# Design review: a minibinder for Corynebacterium single-stranded DNA-binding protein

The binder covers an exposed strand edge and neighbouring helices on Corynebacterium single-stranded DNA-binding protein, a largely hydrophobic surface with a few charged side chains.

Target sequence: MIDFEYRAGTLVSPPEIRFTPNTGTTCLTLRLGQSNSRYNDEAGRWERVKEHYFDVVVWPIRRGETTIDLPTIAEAVLEKGSRVVVRGRFETRKWVNKRGDDVYSTEFVADSVFVDALSLGEQAAGGDPGGASGQAGPAPQNSGDTPPWM

Starting binder, 66 residues: DDRERLLNFVVSLLIIPLSEGSAEEVRRRARRARRAVREALRRGFSREELEEAKQRRFEAFLRRLR

Co-folded model of the target and the binder:
């Protein structure tokens, strides 16, 4: 039995849909932000201590004979600033970079995505364009090669 | 008891699983959720109370999925 984990976060960038090179299978990548806060007694206020970012990979879901195209649904609904909870687990994958070196990547592979209804823009819900989120995410993960499924 | 039932109903609308419908169905549920929240606030619920109830509902929901 595989233990599921839950992670909550806010999309720091628009979701990115991709297709695997070999099979053309749709997947979606989300970059989520989380932060820790700590009370600073000297300053008399809460301060952000640490921001944490992680990537979530979403694949189509099989349920019996039906496949649910969760990547396409999520890409159509989620936007920068959406608050989500994902259920899944971290998986480490090996791949070979352009130099031929083995590289290991750890990603959260989600089997469920839940969105906070209030974090969707009113324009998305009501069809009224114009309300853009001004929050920019921090720099992406550092350096080197990006895995093909990202 | 009526207050608790209203709270649970509103919160059941706030956390939308993306696997249960089309993108348009998700958006429709979001509009319904916003209307329900406005009504709850009008009836005297606080935003903090709604957020706490949302967290409890989410955890209970996930326990049933295990």
């Amino acid at each position: 039995m595989i233990d599921f984990e839950y992670r909550a976060g806010t999309l720091v960038s628009p979701p990115e849909i991709r297709f695997t090179p070999n099979t053309g299978t749709t997947c979606l990548t989300l970059r989520l932000g989380q932060s820790n806060s700590r009370y600073n007694d000297e300053a008399g206020r809460w301060e952000r201590v640490k921001e944490h970012y992680f990537d979530v990979v979403v694949w189509p879901i099989r349920r019996g004979e039906t496949t649910i195209d969760l990547p396409t649904i999520a890409e159509a609904v989620l936007e920068k600033g959406s608050r989500v909870v994902v259920r899944g687990r971290f998986e480490t994958r090996k791949w070979v970079n352009k130099r031929g070196d083995d590289v290991y990547s750890t990603e959260f592979v989600a089997d469920s995505v839940f969105v906070d209804a209030l974090s969707l823009g009113e324009q998305a819900a009501g069809g009224d364009p114009g309300g853009a989120s001004g929050q920019a995410g921090p720099a992406p993960q550092n350096s080197g090669d990006t895995p093909p499924w990202m | 008891d009526d207050r608790e039932r209203l709270l649970n109903f509103v919160v059941s609308l706030l956390i939308i699983p993306l696997s249960e419908g089309s993108a348009e169905e998700v958006r429709r549920r979001a509009r319904r959720a916003r209307r329900a929240v406005r009504e709850a606030l009008r009836r005297g619920f606080s935003r903090e109370e709604l957020e706490e109830a949302k967290q409890r509902r989410f955890e209970a929901f996930l326990r049933r999925l295990r």

Initially, binder residues L14, I16 and L18 form backbone hydrogen bonds with the target's A117, V115 and V113, respectively. The binder's second helix lies against target V77, A117 and L118, while its third covers target F114 and places K54 in a salt bridge with target D116.

All structures and outcomes here are model predictions, untested by experiment. Each round mutates the best binder so far, called the reference.

## Round 1

If S22G + Q55N + F61Y is made, binding is likely to be better, and this variant becomes the reference. In the third helix, N55 hydrogen-bonds to target R83, whereas the longer glutamine had no stable partner. Y61 rests on target F114 as phenylalanine did, and loop position 22 still only grazes target I73. The new bond may help, but no mutation is isolated.

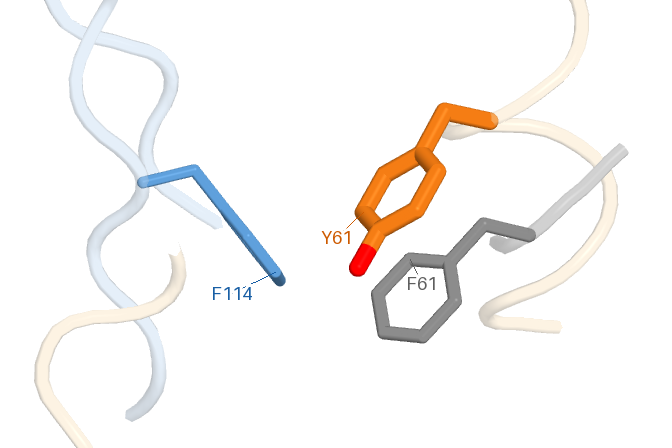
F61Y beside target F114, with the old side chain gray, the new one orange and target residues blue. The close-ups each come from a single predicted structure, whose polar contacts are dashed; a bond that most other predictions lack is treated as absent in the text.

## Round 2

S19A + V26A + E51D + Y61F probably makes a far worse binder, so the reference stays. A19 brushes target I68 and L70 as serine did, A26 still meets target V77, and neither acid at 51 has a steady contact. F61 loses the packing against target F114, although phenylalanine managed it in the starting design. These contacts leave so large a drop unexplained.

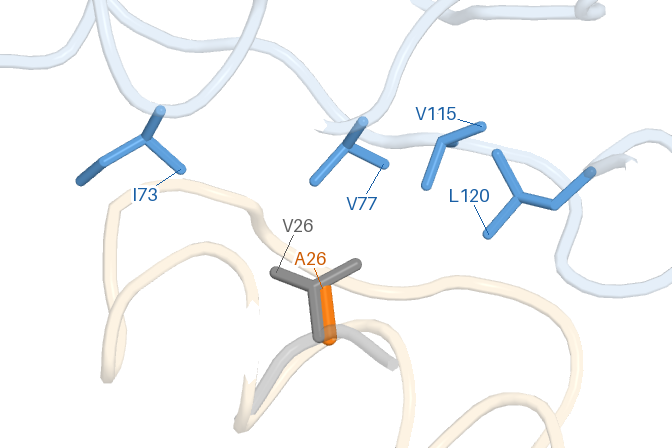
V26A among target I73, V77, V115 and L120.

## Round 3

After S19T + A33E + N55S + F58Y, the binder is predicted to hold on far more loosely, with no reliable placement, and the variant is dropped. In the reference, S19 and A33 touch the target lightly, N55 bonds to target R83, and F58 lies against target R83, V85 and D116. A charge near target A117 or an added hydroxyl at 58 could be costly to bury, though neither is tested alone.

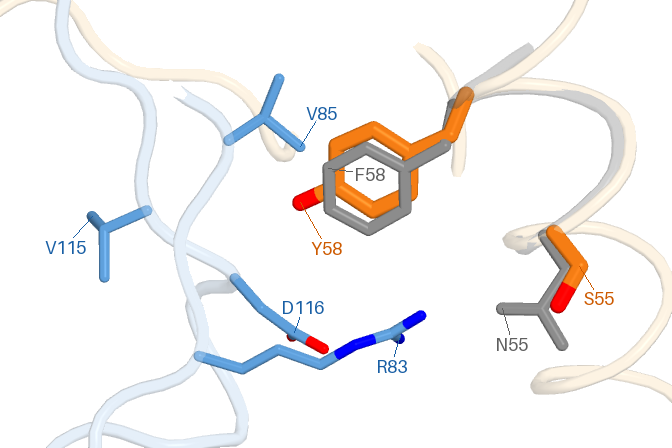
F58Y and N55S laid onto the earlier design's pose, with target R83, V85, V115 and D116.

## Round 4

The binder bearing A23V + A30V + V37I + E59A is predicted to stick better and becomes the reference. Three slight contacts along the second helix turn into packing: V23 on target I73, V30 on target L120, A124 and A125, and I37 on target A117 and L118. Binder R31 also gains a bond to the backbone of target A125, while position 59 remains uninvolved. Larger nonpolar side chains plausibly fill gaps against this hydrophobic face.

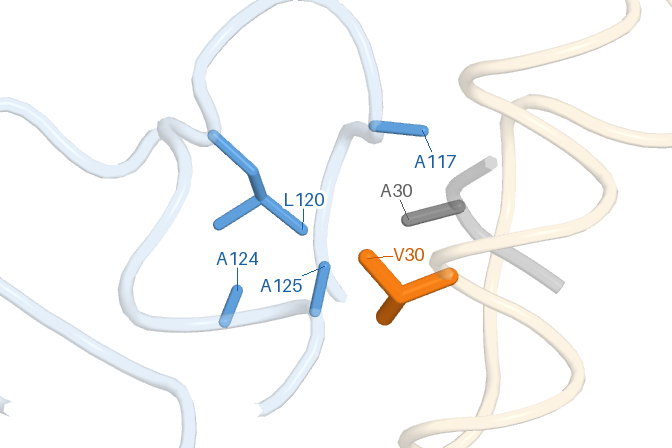
A30V with target A117, L120, A124 and A125.

## Round 5

If R27L + R34E + L50E is made, binding is likely to be far poorer. No dependable pose emerges, and the reference stands. There, R27 lies along target A125 and G126, R34 forms a salt bridge with target E122, and L50 covers target L118. Glutamate at 34 could repel its former partner, and at 50 it would put a charge against a leucine.

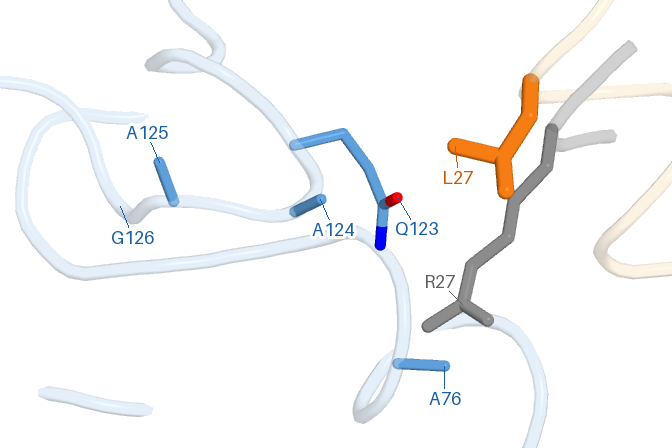
R27L with target A76, Q123, A124, A125 and G126.

## Round 6

V11A + R34Q probably makes a better binder and is carried forward as the reference. Q34 keeps the hydrogen bonds to the backbone of target L120 and G121 but gives up the salt bridge with target E122, suggesting that a neutral donor suffices. Position 11 has no steady contact either way. Elsewhere, binder F58 gains packing on target F114, and binder L62 on target Y39 and W46. Either mutation could be responsible.

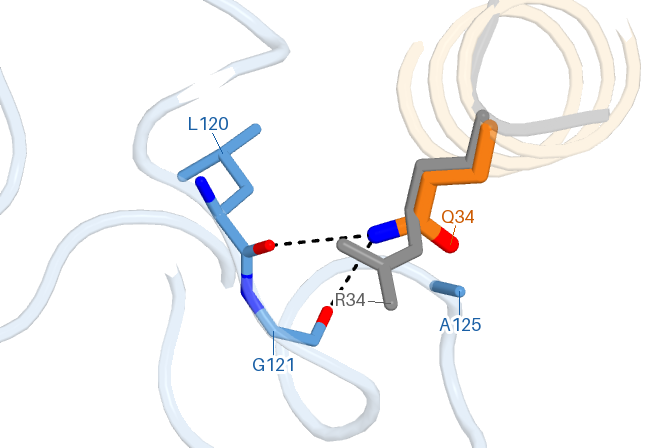
R34Q with target L120, G121 and A125, the old binder laid onto the new pose.

## Round 7

After V26A + R56A, the binder is expected to hold on about as tightly, and the reference is retained. Alanine at 26 only skims target I73 and V77, where valine packed, while position 56 stays out of contact. Binder L18 now reaches both target residues, perhaps compensating. This suggests that V26A alone does not account for round 2.

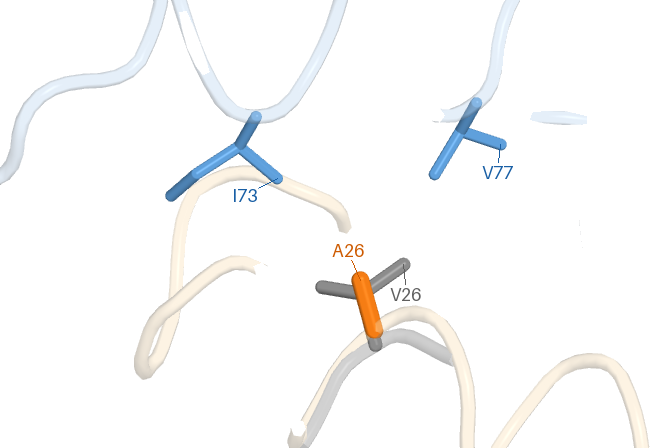
V26A beside target I73 and V77.

## Round 8

The binder bearing L13F + L18M + K54P + L65Q is predicted to stick far worse and is set aside. M18 keeps its backbone bond and adds target I73, V77 and V115 to its neighbours, while F13 and Q65 lose marginal contacts. P54 abandons the salt bridge with target D116, and binder E51 loses its own with target R83. Proline lacks a backbone NH and may disrupt the third helix, outweighing any extra packing at 18.

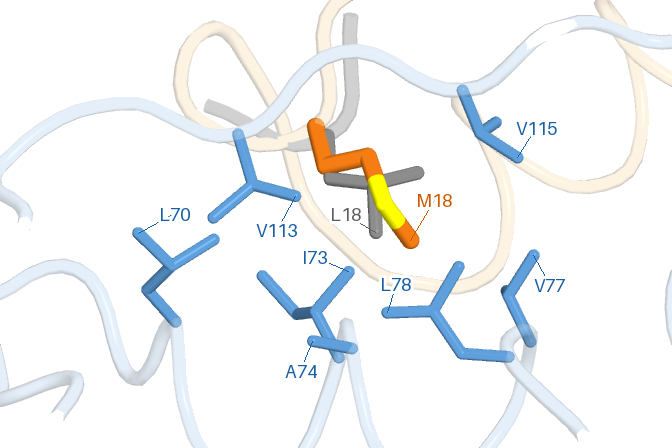
L18M among target L70, I73, A74, V77, L78, V113 and V115.

## Round 9

If N8R + R29K + R47Y is made, binding is likely to be comparable, leaving the reference unchanged. Positions 8 and 29 make no lasting contact. Like arginine, Y47 leans on target L118, but it sheds both a hydrogen bond to that residue's backbone and a like charge near target R83. The two effects may cancel.

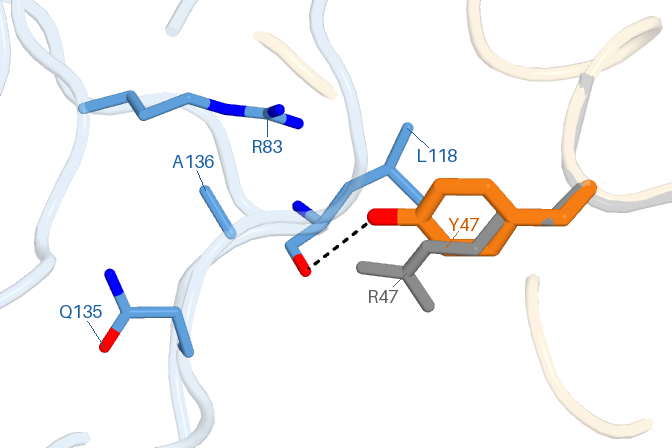
R47Y with target R83, L118, Q135 and A136.

## Round 10

L50V + K54R + N55G probably makes a far worse binder and is not kept. V50 still touches target L118 and R54 still pairs with target D116, but G55 loses asparagine's contacts, which in this reference are with target M150. Binder L62 also leaves target Y39 and W46. Glycine and valine suit helices less well than the residues they replace, so a weakened third helix is one possible cause.

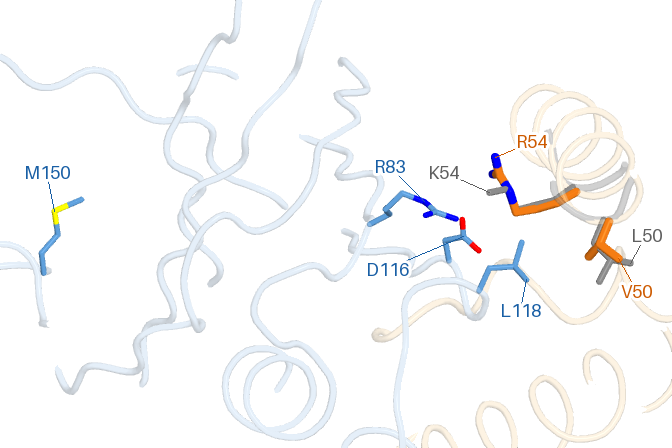
K54R and L50V with target R83, D116, L118 and M150.

## Round 11

After L14V + V23P + Q34R + L62A, the binder is predicted to hold on more loosely, so the reference remains. The pose shifts. V14 preserves leucine's contacts, P23 adds target A76 to I73, and R34 bonds to target L120 but no longer G121. A62 retains target Y6 while losing Y39 and W46; alanine may be too short to span this aromatic patch.

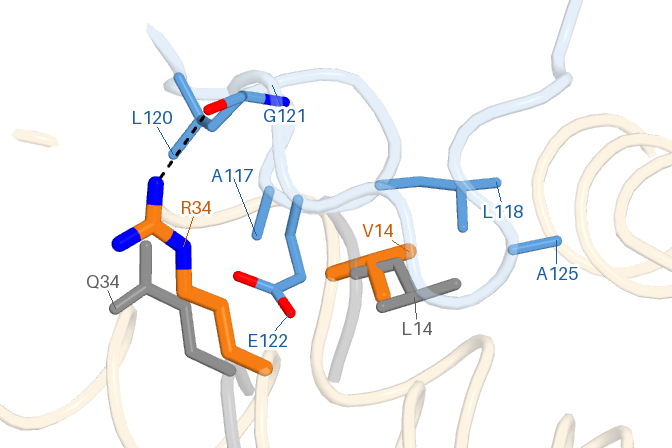
L14V and Q34R with target A117, L118, L120, G121, E122 and A125.

## Round 12

The binder bearing D1S + E52R is expected to stick as well as the reference, which it does not replace. Neither the N-terminal residue nor position 52 in the third helix engages the target before or after, which may explain why even a charge reversal is tolerated.

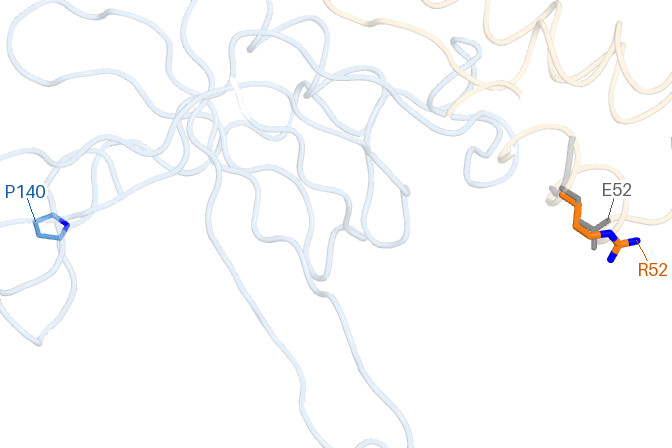
E52R shown with target P140.

## Round 13

If G22S + V23A + Q34R is made, binding is likely to be comparable, and the reference stays. S22 grazes target I73 as glycine did, A23 still packs against it, and R34 keeps the backbone bond to target G121 only. All three restore starting residues, suggesting that none is individually essential to the earlier gains.

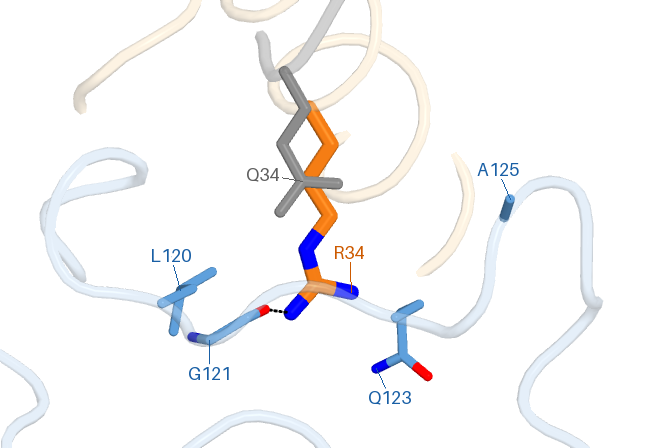
Q34R with target L120, G121, Q123 and A125.

## Round 14

G22S + V30A + Q34R + N55Q probably makes a worse binder and is discarded. Position 22 behaves as before, but A30 loses valine's close fit against target L120, A124 and A125, R34 makes neither backbone bond, and Q55 releases target M150. Since G22S and Q34R are tolerated in round 13, suspicion falls on V30A, N55Q or both.

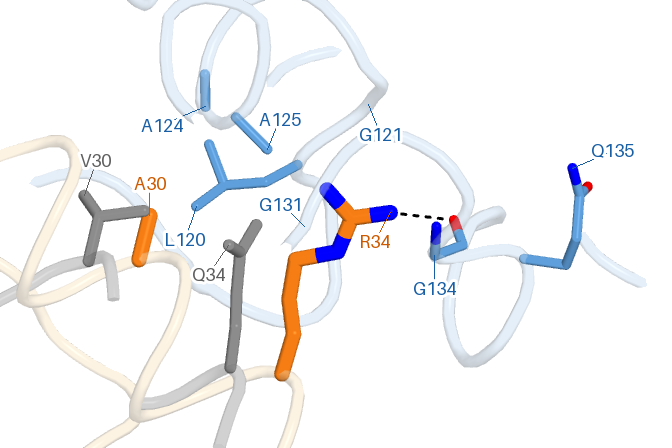
Q34R and V30A with target L120, G121, A124, A125, G131, G134 and Q135.

## Round 15

After I15V + R27Q + R66F, the binder is predicted to hold on about as tightly, and the reference is unchanged. V15 keeps target F114 but loses D116. Q27 lies along target A125 and G126 as arginine did, so charge seems optional there. Terminal F66 trades a bond to the backbone of target D41 for packing on Y6. Binder L62 loses target Y39 and W46 without an overall penalty.

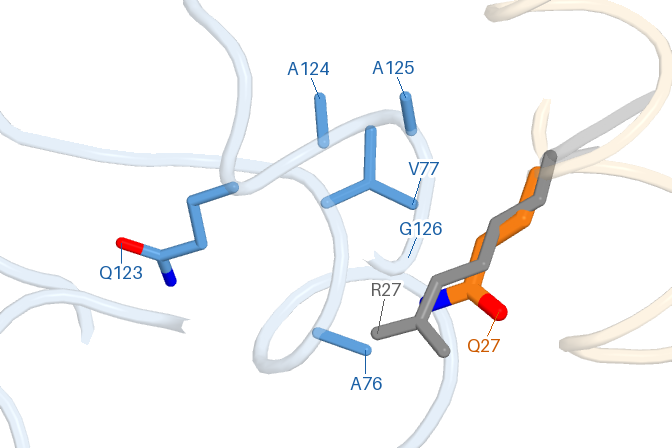
R27Q with target A76, V77, Q123, A124, A125 and G126.

## Round 16

The binder bearing I16F + I37V + K54M + L62A is predicted to stick far worse and is not adopted. F16 keeps its backbone bond and adds packing on target V115, but V37 loses target A117, and A62 loses target Y39 and W46. M54 touches target D116 without being able to form a salt bridge. Lost charge pairing and thinner packing may both contribute.

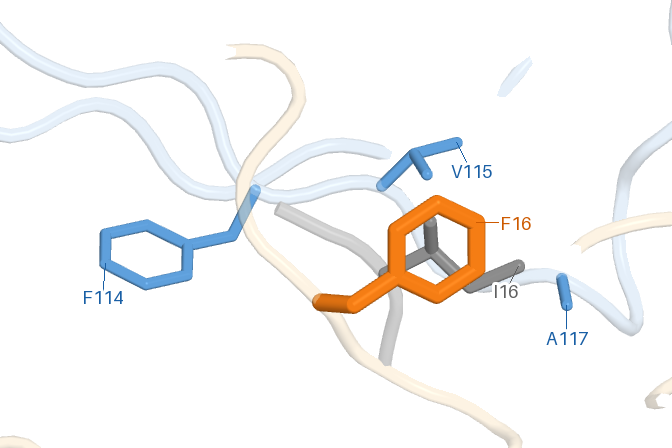
I16F with target F114, V115 and A117.

## What the predictions favor

The best design overall comes from round 6. It carries V11A + S22G + A23V + A30V + R34Q + V37I + Q55N + E59A + F61Y and is predicted to bind far better than the start, with a confidently modelled interface.

Final binder: DDRERLLNFVASLLIIPLSEGGVEEVRRRVRRAQRAIREALRRGFSREELEEAKNRRFAAYLRRLR

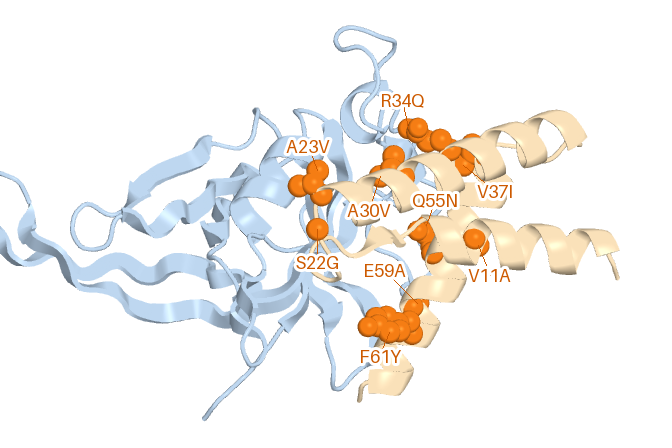
The final complex, with the target pale blue, the binder pale orange and side chains that differ from the start as orange spheres.

The predictions favor a binder whose residues 14 to 18 pair with the backbone of target V113, V115 and A117, flanked by nonpolar packing. In the second helix, that means V30 against target L120, A124 and A125, and I37 against A117 and L118, with a donor such as glutamine at 34 for the nearby backbone. In the third, it means L50 on target L118, F58 on W46, V85 and F114, and L62 by Y6. Binder K54 supplies a positive partner for target D116, and N55 a short polar side chain.

Binder positions 1, 8, 29, 52 and 56 appear permissive, and 23 and 26 accept alanine. The predictions argue against acids at 34 or 50, proline or glycine at 54 or 55, and trimming 30 or 62. Every variant replacing L50, K54 or N55 fares worse, even with arginine at 54, although each carries other mutations that could share the blame.